# Mutating a nanobody against a DUF6968 protein

The target, a DUF6968 domain-containing protein from Acetobacteraceae: MDERADDVFATRTLEVDGVPCFHLRVFKPMPEDDGAYWRCRYVIEGPLTRHSGSQCGIDGMQALLHAIYILGVEAELSEENLTGRLSWDGQSKHFGFPPGDADPGRAEVIRLAQQSQSK

The starting binder, a 120-residue nanobody (VHH): EVQLAESGGGLVEPGGSLRLSCAASGRSISDLIGGWGRQAPGKQRELVATILPSGKTYYVDSVKGRFTISRDNAKNTVYLQMNSLKPEDTAVYYCNAYDSSRDGPVPWSWGQGTQVTVSS

Predicted structure:
Amino acid sequence: MDERADDVFATRTLEVDGVPCFHLRVFKPMPEDDGAYWRCRYVIEGPLTRHSGSQCGIDGMQALLHAIYILGVEAELSEENLTGRLSWDGQSKHFGFPPGDADPGRAEVIRLAQQSQSK
Amino acid sequence: EVQLAESGGGLVEPGGSLRLSCAASGRSISDLIGGWGRQAPGKQRELVATILPSGKTYYVDSVKGRFTISRDNAKNTVYLQMNSLKPEDTAVYYCNAYDSSRDGPVPWSWGQGTQVTVSS
């Protein structure tokens, strides 16, 4: 019984050691509080990463963009990626999510996570 | 837009402990990438701990094992538990969060800061 399969808006599958088993899903953004804001749910299911959550926005577009941003951060900082096993279409330089390279806060978080993993 | 207010700083002897709090308003803390940074006199601000929406945490090497970042979703608050404090931990501590506010071009928000002084 997976009603979320009918509500899934978009997916991405990344490879772990070449096996396509790291799944990211966003769900259709939905209005809440009579349209006062919107919520976009998301799910990450990988061998070492399991998380579901949501993001809010002023409209469906913003909620979706926020959810996609968080998915990108979570994939980048996943154990699968920090141990060098994550790829997208055979490459590991990026996973197709729109971060800003002009987002210095994101860059700092990534540096911190990489330092943690060097041990 | 998220608003952040730090508290819990103070003067402590080497080896002591402090717990910093960062109360968030405007957004649910469970949706945010939370963090703590610090700035010592004459140095650049450095991020020392972060917590993802998934709950994963990361620390700079100099505080790993001594500091713990956590959050309490019911109180909408992020914490930094600081143990085994050293004089080199003396700094103004700022909490931060990913700010996805519609009105802000900057995705990250910082609080006003709280002073931590470690001195005998």

The site is mostly helical. The binder's CDR1 and CDR3 reach the target helix bearing H66, Y69 and I70. CDR2 lies against target E74 and L77 and, along with framework residues, against the helix bearing V109, L112 and S116. Target strand residues H51 and Q55 border the site.

Every structure and binding outcome here is a computer prediction, not a measurement. Numbering runs sequentially along each chain, with no antibody scheme. Mutations are always in the binder, and each trial is made on, and compared with, the current lead, initially the starting design.

## Trial 1: I33W/S100E/G104E

Q: Binder I33 rests on target I70 and V73, S100 hydrogen-bonds through its backbone to target H66, and G104 has no steady partner. Can I order I33W/S100E/G104E without expecting to lose binding?

A: No, predicted binding drops sharply, and the binder cannot be placed reliably. Tryptophan may crowd the helix, or the new charges may be unwelcome; the causes cannot be separated.

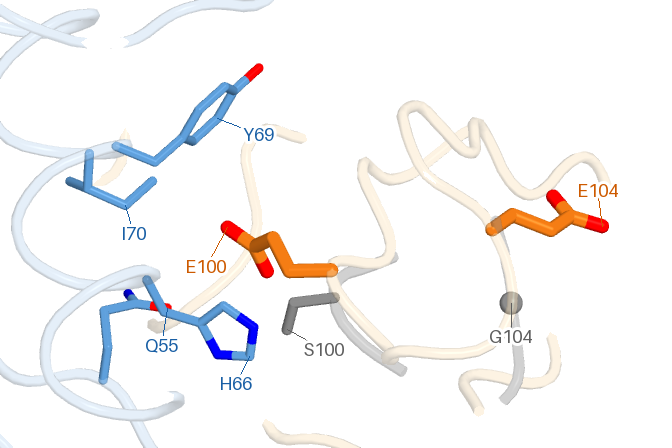
S100E and G104E laid onto the earlier pose near target H66 and Y69, with old side chains gray, new ones orange and target residues blue. Each close-up shows one of several predicted models, with close polar atoms joined by dashes; the description keeps to bonds found in a majority of the models.

## Trial 2: T50E/Y58L/P107R

Q: Binder T50 touches target V109 and L112. Binder Y58 lies against target L77, L112, A113 and S116 and hydrogen-bonds to the L77 backbone, while binder P107 has no lasting contact. Is predicted binding impaired by T50E/Y58L/P107R?

A: Yes, severely, and no dependable complex emerges. Placing a charge against hydrophobic residues and removing an aromatic ring are both plausible causes.

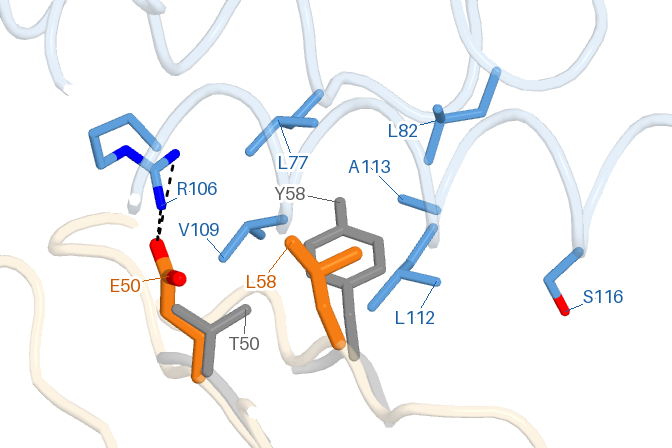
Y58L and T50E beside target L77, V109 and L112.

## Trial 3: Y58W

Q: Binder Y58 bridges target L77 and the helix carrying L112. Is the Y58W variant predicted to bind less well than the current lead?

A: Yes, weaker binding is predicted. W58 keeps only target L112. Binder L47 also loses its backbone hydrogen bond to target E108 and its contact with V109, and binder T50 loses target L112. The larger ring probably fits poorly and unseats its neighbors.

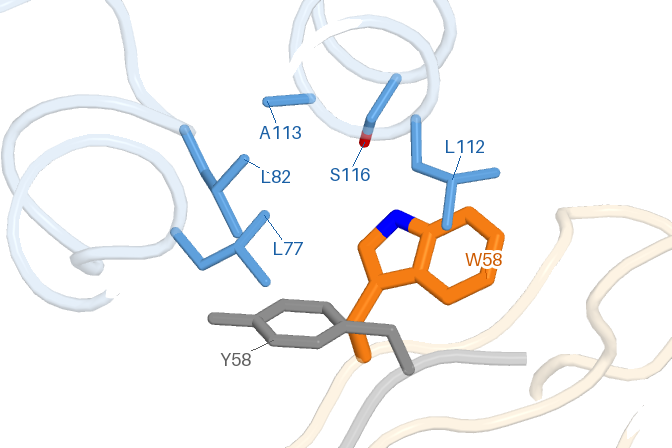
Y58W with target L77, L82 and L112.

## Trial 4: Y98F

Q: Binder Y98, in CDR3, leans on target Y69. Is the predicted effect of Y98F on affinity positive, negative, or null?

A: Essentially null. F98 keeps that contact, so the hydroxyl appears dispensable. The current lead stays.

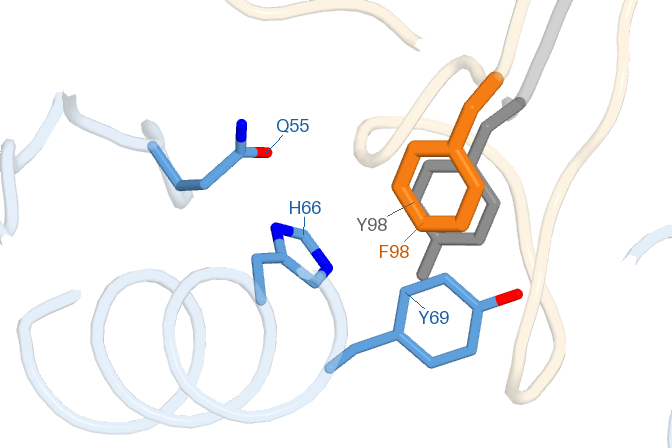
Y98F near target H66 and Y69.

## Trial 5: D31E/Y98L

Q: Binder D31, in CDR1, makes a backbone hydrogen bond to target Q55, and binder Y98 meets target Y69. Can I order D31E/Y98L without expecting to lose binding?

A: Yes, binding is predicted to improve, and this becomes the current lead. E31 keeps the backbone bond, touches target S54 and forms a salt bridge with target R39. L98 only grazes target Y69 and its surroundings. Binder R27 gains contact with target C56, while binder W108 loses its hydrogen bond to target D103. Glutamate's longer reach is an attractive explanation, though neither mutation is tested alone.

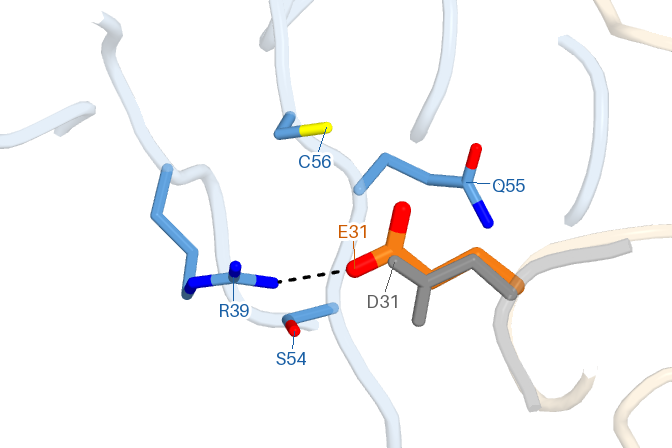
D31E with target R39, S54 and Q55.

## Trial 6: R27V/K56P/S101F

Q: Binder R27 touches target C56, binder K56 hydrogen-bonds to target T49, and binder S101 skims target Q62 and H66. Is predicted binding impaired by R27V/K56P/S101F?

A: Yes, it is impaired. F101 settles against target L65, H66 and Y69, but V27 and P56 hold no steady contacts. Those losses, or proline's constraint on the CDR2 backbone, may outweigh the new packing.

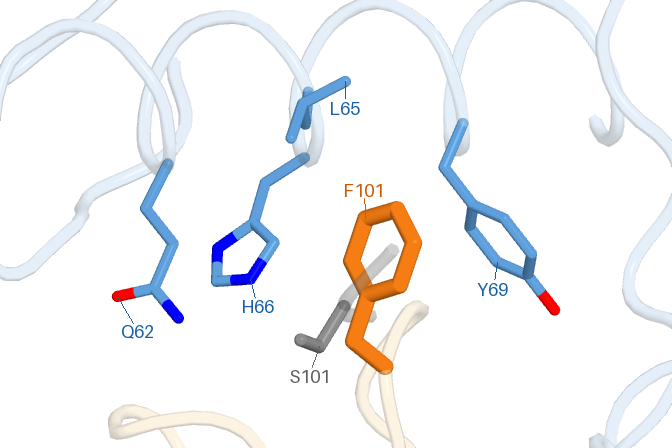
S101F with target L65, H66 and Y69.

## Trial 7: Y58R/L98F

Q: In the current lead, binder Y58 sits among target L77, L82, L112, A113 and S116, and L98 lightly brushes target Y69. Is the Y58R/L98F variant expected to bind less well?

A: Yes, much weaker binding is expected, with no trustworthy placement. Phenylalanine at 98 is tolerated in trial 4, so suspicion falls on arginine, whose charge would enter a leucine-rich patch.

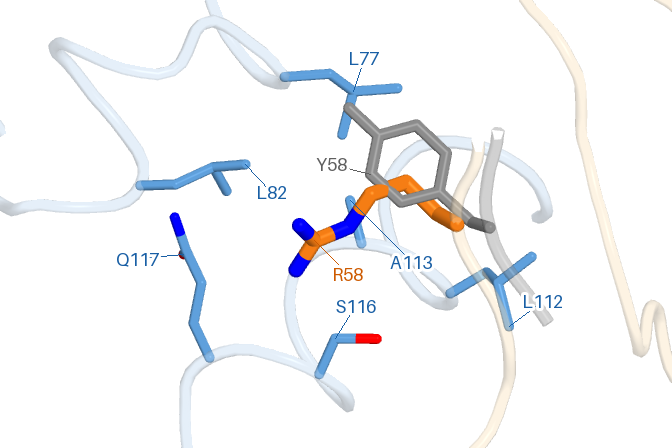
Y58R with target L77, L82 and L112.

## Trial 8: I33T/L52E/Y58N

Q: Binder I33 contacts target I70, V73 and V109, binder L52 lies on target E74 and L77, and binder Y58 covers the leucine patch. Is the predicted effect of I33T/L52E/Y58N on affinity positive, negative, or null?

A: Strongly negative, and the binding arrangement becomes uncertain. Each mutation makes a hydrophobic contact more polar, and E52 may also repel target E74.

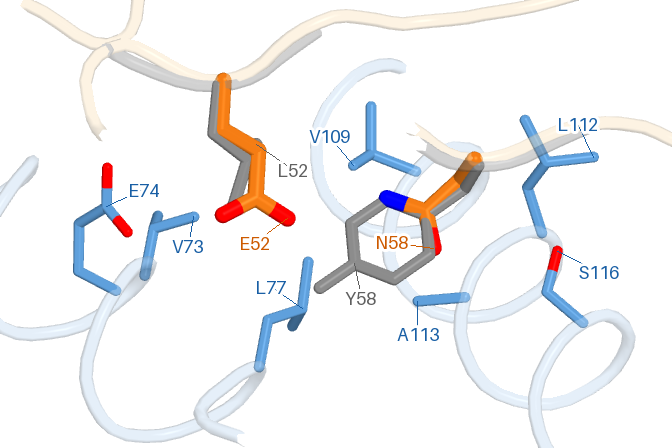
Y58N and L52E laid onto the earlier pose near target E74, L77 and L112.

## Trial 9: Y59H/S101D

Q: Binder Y59 hydrogen-bonds through its backbone to target S116, and binder S101 sits at the fringe of target Q62 and H66. Can I order Y59H/S101D without expecting to lose binding?

A: Yes, predicted binding holds about steady. H59 keeps the backbone bond, which needs no particular side chain, and D101 hydrogen-bonds to target H66. Binder R27 and Y58 lose touch with target C56 and S116 respectively, perhaps offsetting that gain. The current lead stays.

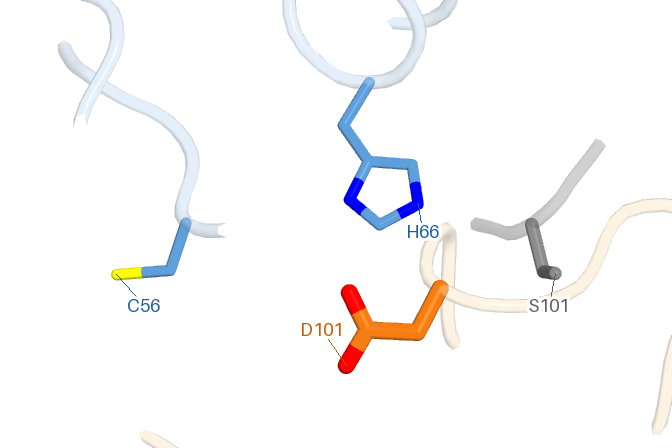
S101D near target C56 and H66, with the old binder laid onto the new pose.

## Trial 10: R102A/D103T

Q: In CDR3, binder R102 has no steady partner and binder D103 just reaches target Q62. Is predicted binding impaired by R102A/D103T?

A: No, it is about the same, and the current lead stays. Neither new residue engages the target consistently, suggesting that this stretch of loop contributes little.

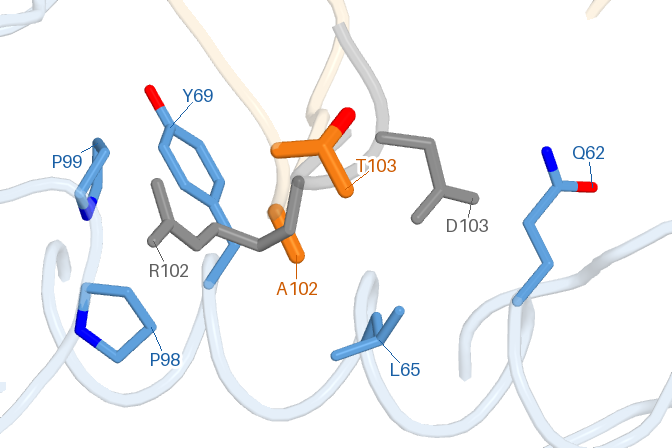
R102A and D103T near target Q62, L65 and Y69.

## Trial 11: L98K

Q: Binder L98 makes glancing contact with target Y69, D103, G105 and R106. Is the L98K variant predicted to bind less well than the current lead?

A: No, comparable binding is predicted, so the lead is unchanged. K98 lies against target Y69 and forms a salt bridge with target D103. The cost of stripping water from those charges may cancel the benefit.

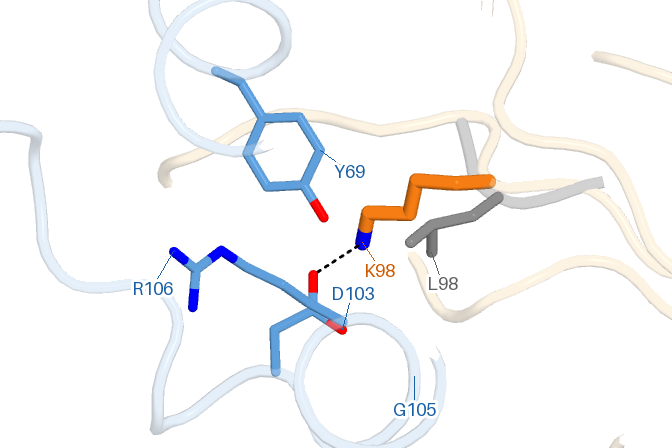
L98K with target Y69 and D103.

## Trial 12: S54K

Q: Binder S54, in CDR2, touches target H51 and hydrogen-bonds to target E74 through both backbone and side chain. Is the predicted effect of S54K on affinity positive, negative, or null?

A: Strongly negative, with no credible docking. Lysine might seem a natural partner for glutamate, but it removes the hydroxyl and is probably too long for the space that serine occupies.

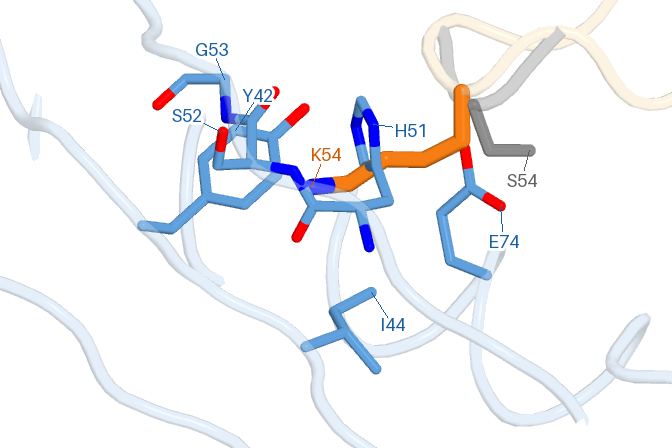
S54K laid onto the earlier pose near target Y42, H51 and E74.

## Trial 13: Y59F/L98I

Q: Binder Y59 bonds to target S116 through its backbone, and binder L98 sits loosely by target Y69. Can I order Y59F/L98I without expecting to lose binding?

A: Yes, predicted binding should hold roughly steady. F59 preserves the bond, and I98 meets target Y69 and G105. Both positions appear permissive, and the current lead stays.

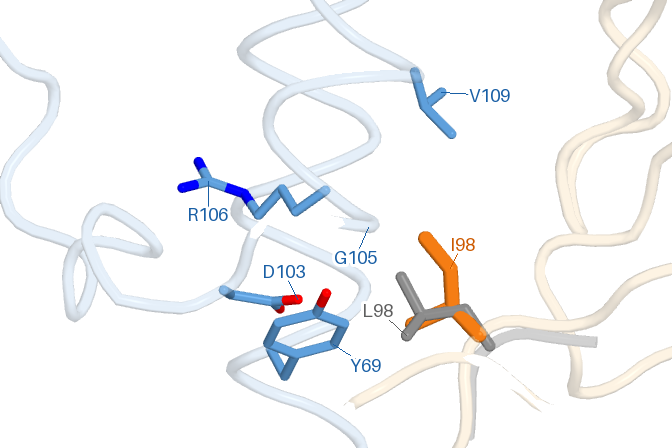
L98I with target Y69 and G105.

## Trial 14: Y58F

Q: Binder Y58 nestles among target L77, L82, L112, A113 and S116, and hydrogen-bonds to the L77 backbone. Is predicted binding impaired by Y58F?

A: Not at all; it is enhanced, and this becomes the current lead. F58 gives up the hydrogen bond but keeps the ring's contacts. Binder K56 now touches target L77 and S78 and forms a salt bridge with target E79, although binder I33 loses target V109. The patch seems to favor a nonpolar ring of this size, and removing the hydroxyl may let CDR2 settle differently.

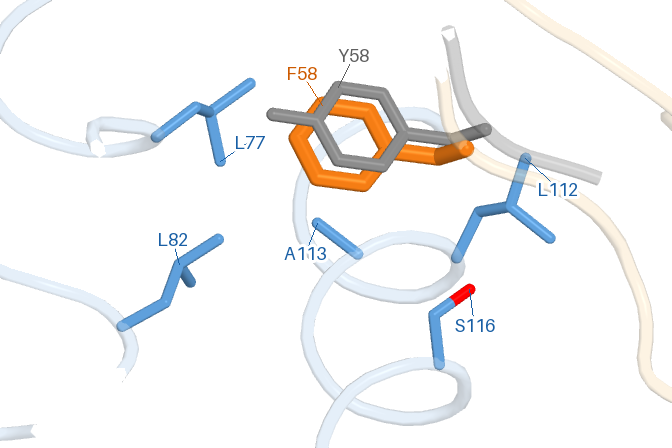
Y58F with target L77, L82, L112 and A113.

## Trial 15: I33E/L52W/F58Y

Q: Binder I33 rests on target I70 and V73, L52 on target E74 and L77, and F58 on the leucine patch. Is the I33E/L52W/F58Y variant expected to bind less well than the current lead?

A: Yes, far weaker binding is expected, and no reliable pose is found. Earlier leads accommodate tyrosine at 58, so a buried charge at 33 or excess bulk at 52 is the likelier main cause.

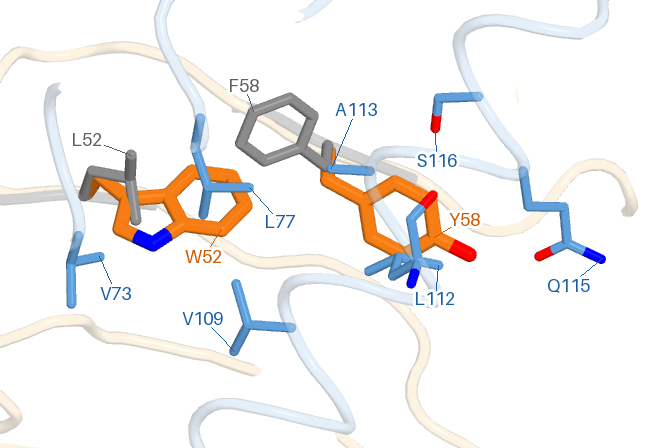
F58Y and L52W laid onto the earlier pose near target V73, L77 and L112.

## Trial 16: L52V/S100F

Q: Binder L52 contacts target E74 and L77, while binder S100 hydrogen-bonds to target Q55 and, through its backbone, to target H66. Is the predicted effect of L52V/S100F on affinity positive, negative, or null?

A: About null, so the current lead stays. V52 keeps the same partners, and F100 trades the hydrogen bonds for packing against target H66 and Y69. Both changes may be neutral, or they may offset each other.

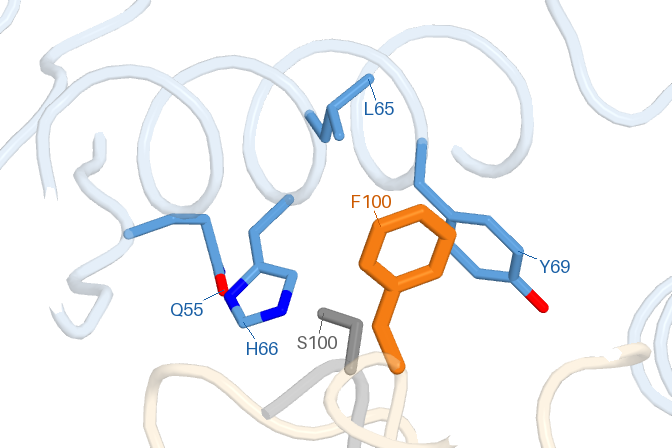
S100F with target Q55, H66 and Y69.

## Trial 17: P53R/S54A/F58L

Q: Binder P53 sits on target I70, binder S54 bonds to target E74, and binder F58 fills the leucine patch. Can I order P53R/S54A/F58L without expecting to lose binding?

A: No, predicted binding falls steeply, and the complex is no longer well defined. CDR2 loses a rigid proline, a hydroxyl and an aromatic ring together; any of these could be responsible.

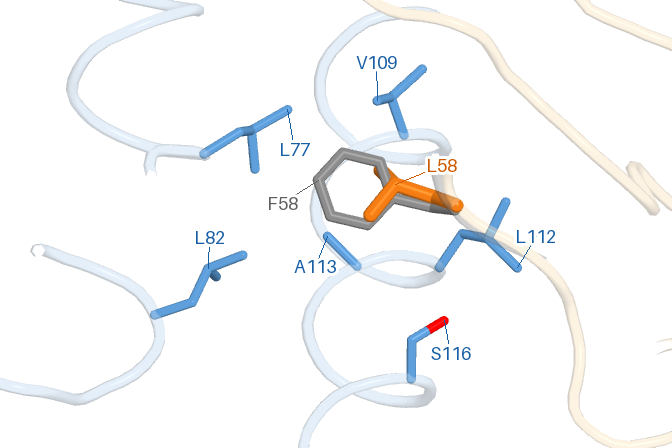
F58L laid onto the earlier pose near target L77, L82 and L112.

## Trial 18: S100F/S101Q/P105S

Q: Binder S100 hydrogen-bonds to target Q55 and H66, binder S101 makes a backbone bond to target H66, and binder P105 has no steady contact. Is predicted binding impaired by S100F/S101Q/P105S?

A: Not at all; it is greatly enhanced, and this becomes the current lead. F100 covers target H66, Y69 and now I70. Q101 only brushes target Q62, and S105 target D103. Binder W108 gains a hydrogen bond to target E108, and binder T50 shifts from target L112 to V109. Since S100F brings no net gain in trial 16, it cannot take sole credit. The accompanying mutations may reshape CDR3 to seat the ring, or L52V may have masked a benefit.

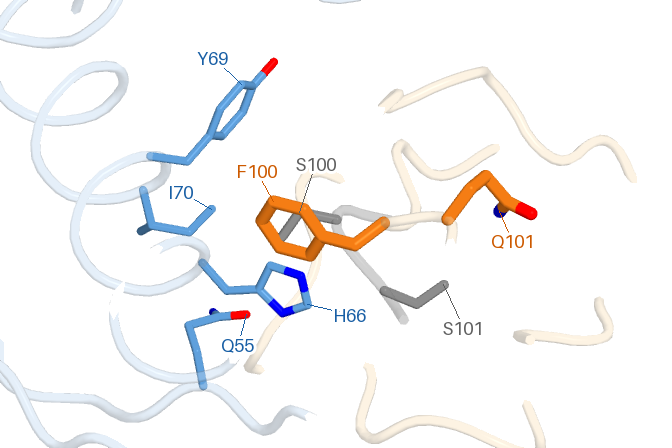
S100F and S101Q with target H66, Y69 and I70.

## Trial 19: Y59W/F100Y

Q: Binder Y59 now only skims target L112 and S116, and binder F100 spans target H66, Y69 and I70. Is the Y59W/F100Y variant predicted to bind less well than the current lead?

A: Yes, weaker binding is predicted. W59 touches and backbone-bonds to target S116, but Y100 retains only target H66. Given the earlier tolerance at 59, the added hydroxyl at 100 is the likelier cause, though it is not isolated.

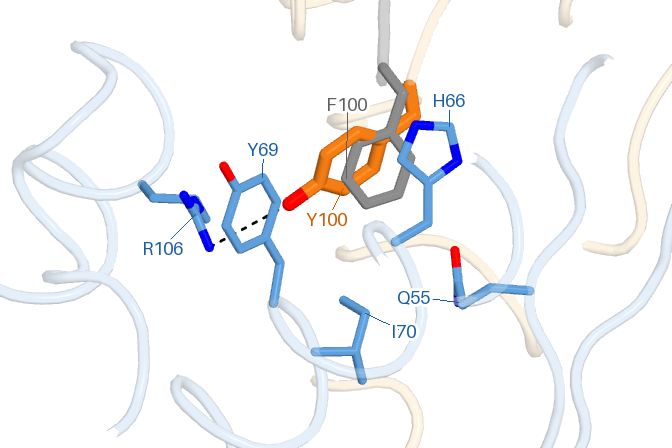
F100Y with target H66, Y69 and I70.

## The final design

The best design comes from trial 18 and carries D31E/Y58F/Y98L/S100F/S101Q/P105S. Its interface is modelled confidently, and its predicted binding is far better than the start's.

Its sequence: EVQLAESGGGLVEPGGSLRLSCAASGRSISELIGGWGRQAPGKQRELVATILPSGKTFYVDSVKGRFTISRDNAKNTVYLQMNSLKPEDTAVYYCNALDFQRDGSVPWSWGQGTQVTVSS

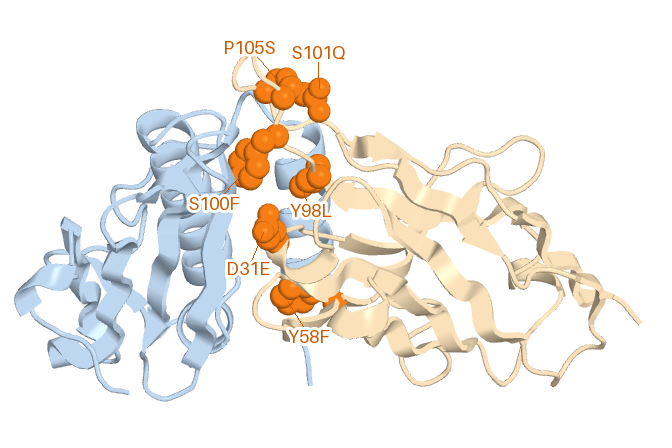
The whole final complex, with the target pale blue, the binder pale orange and side chains that differ from the start as orange spheres.

## What this target wants

The predictions favor phenylalanine at binder 58, against target L77, L82, L112 and A113. In the final CDR3, they also favor phenylalanine at 100, against target H66, Y69 and I70. Binder I33, L47, T50, L52, P53 and W108 complete the packing, with modest nonpolar side chains apparently suiting 33 and 52.

The favored polar contacts pair binder S54 with target E74, binder E31 with target R39, and binder K56 with target E79. Binder positions 59, 98, 102 and 103 appear more forgiving, and a new salt bridge alone need not raise predicted affinity.

The predictions argue against tryptophan at 58 and lysine at 54. Less directly, because those mutations come in groups, they discourage charge at 33, 50, 52 or 58, extra bulk at 33 or 52, loss of the ring at 58, and tyrosine at 100.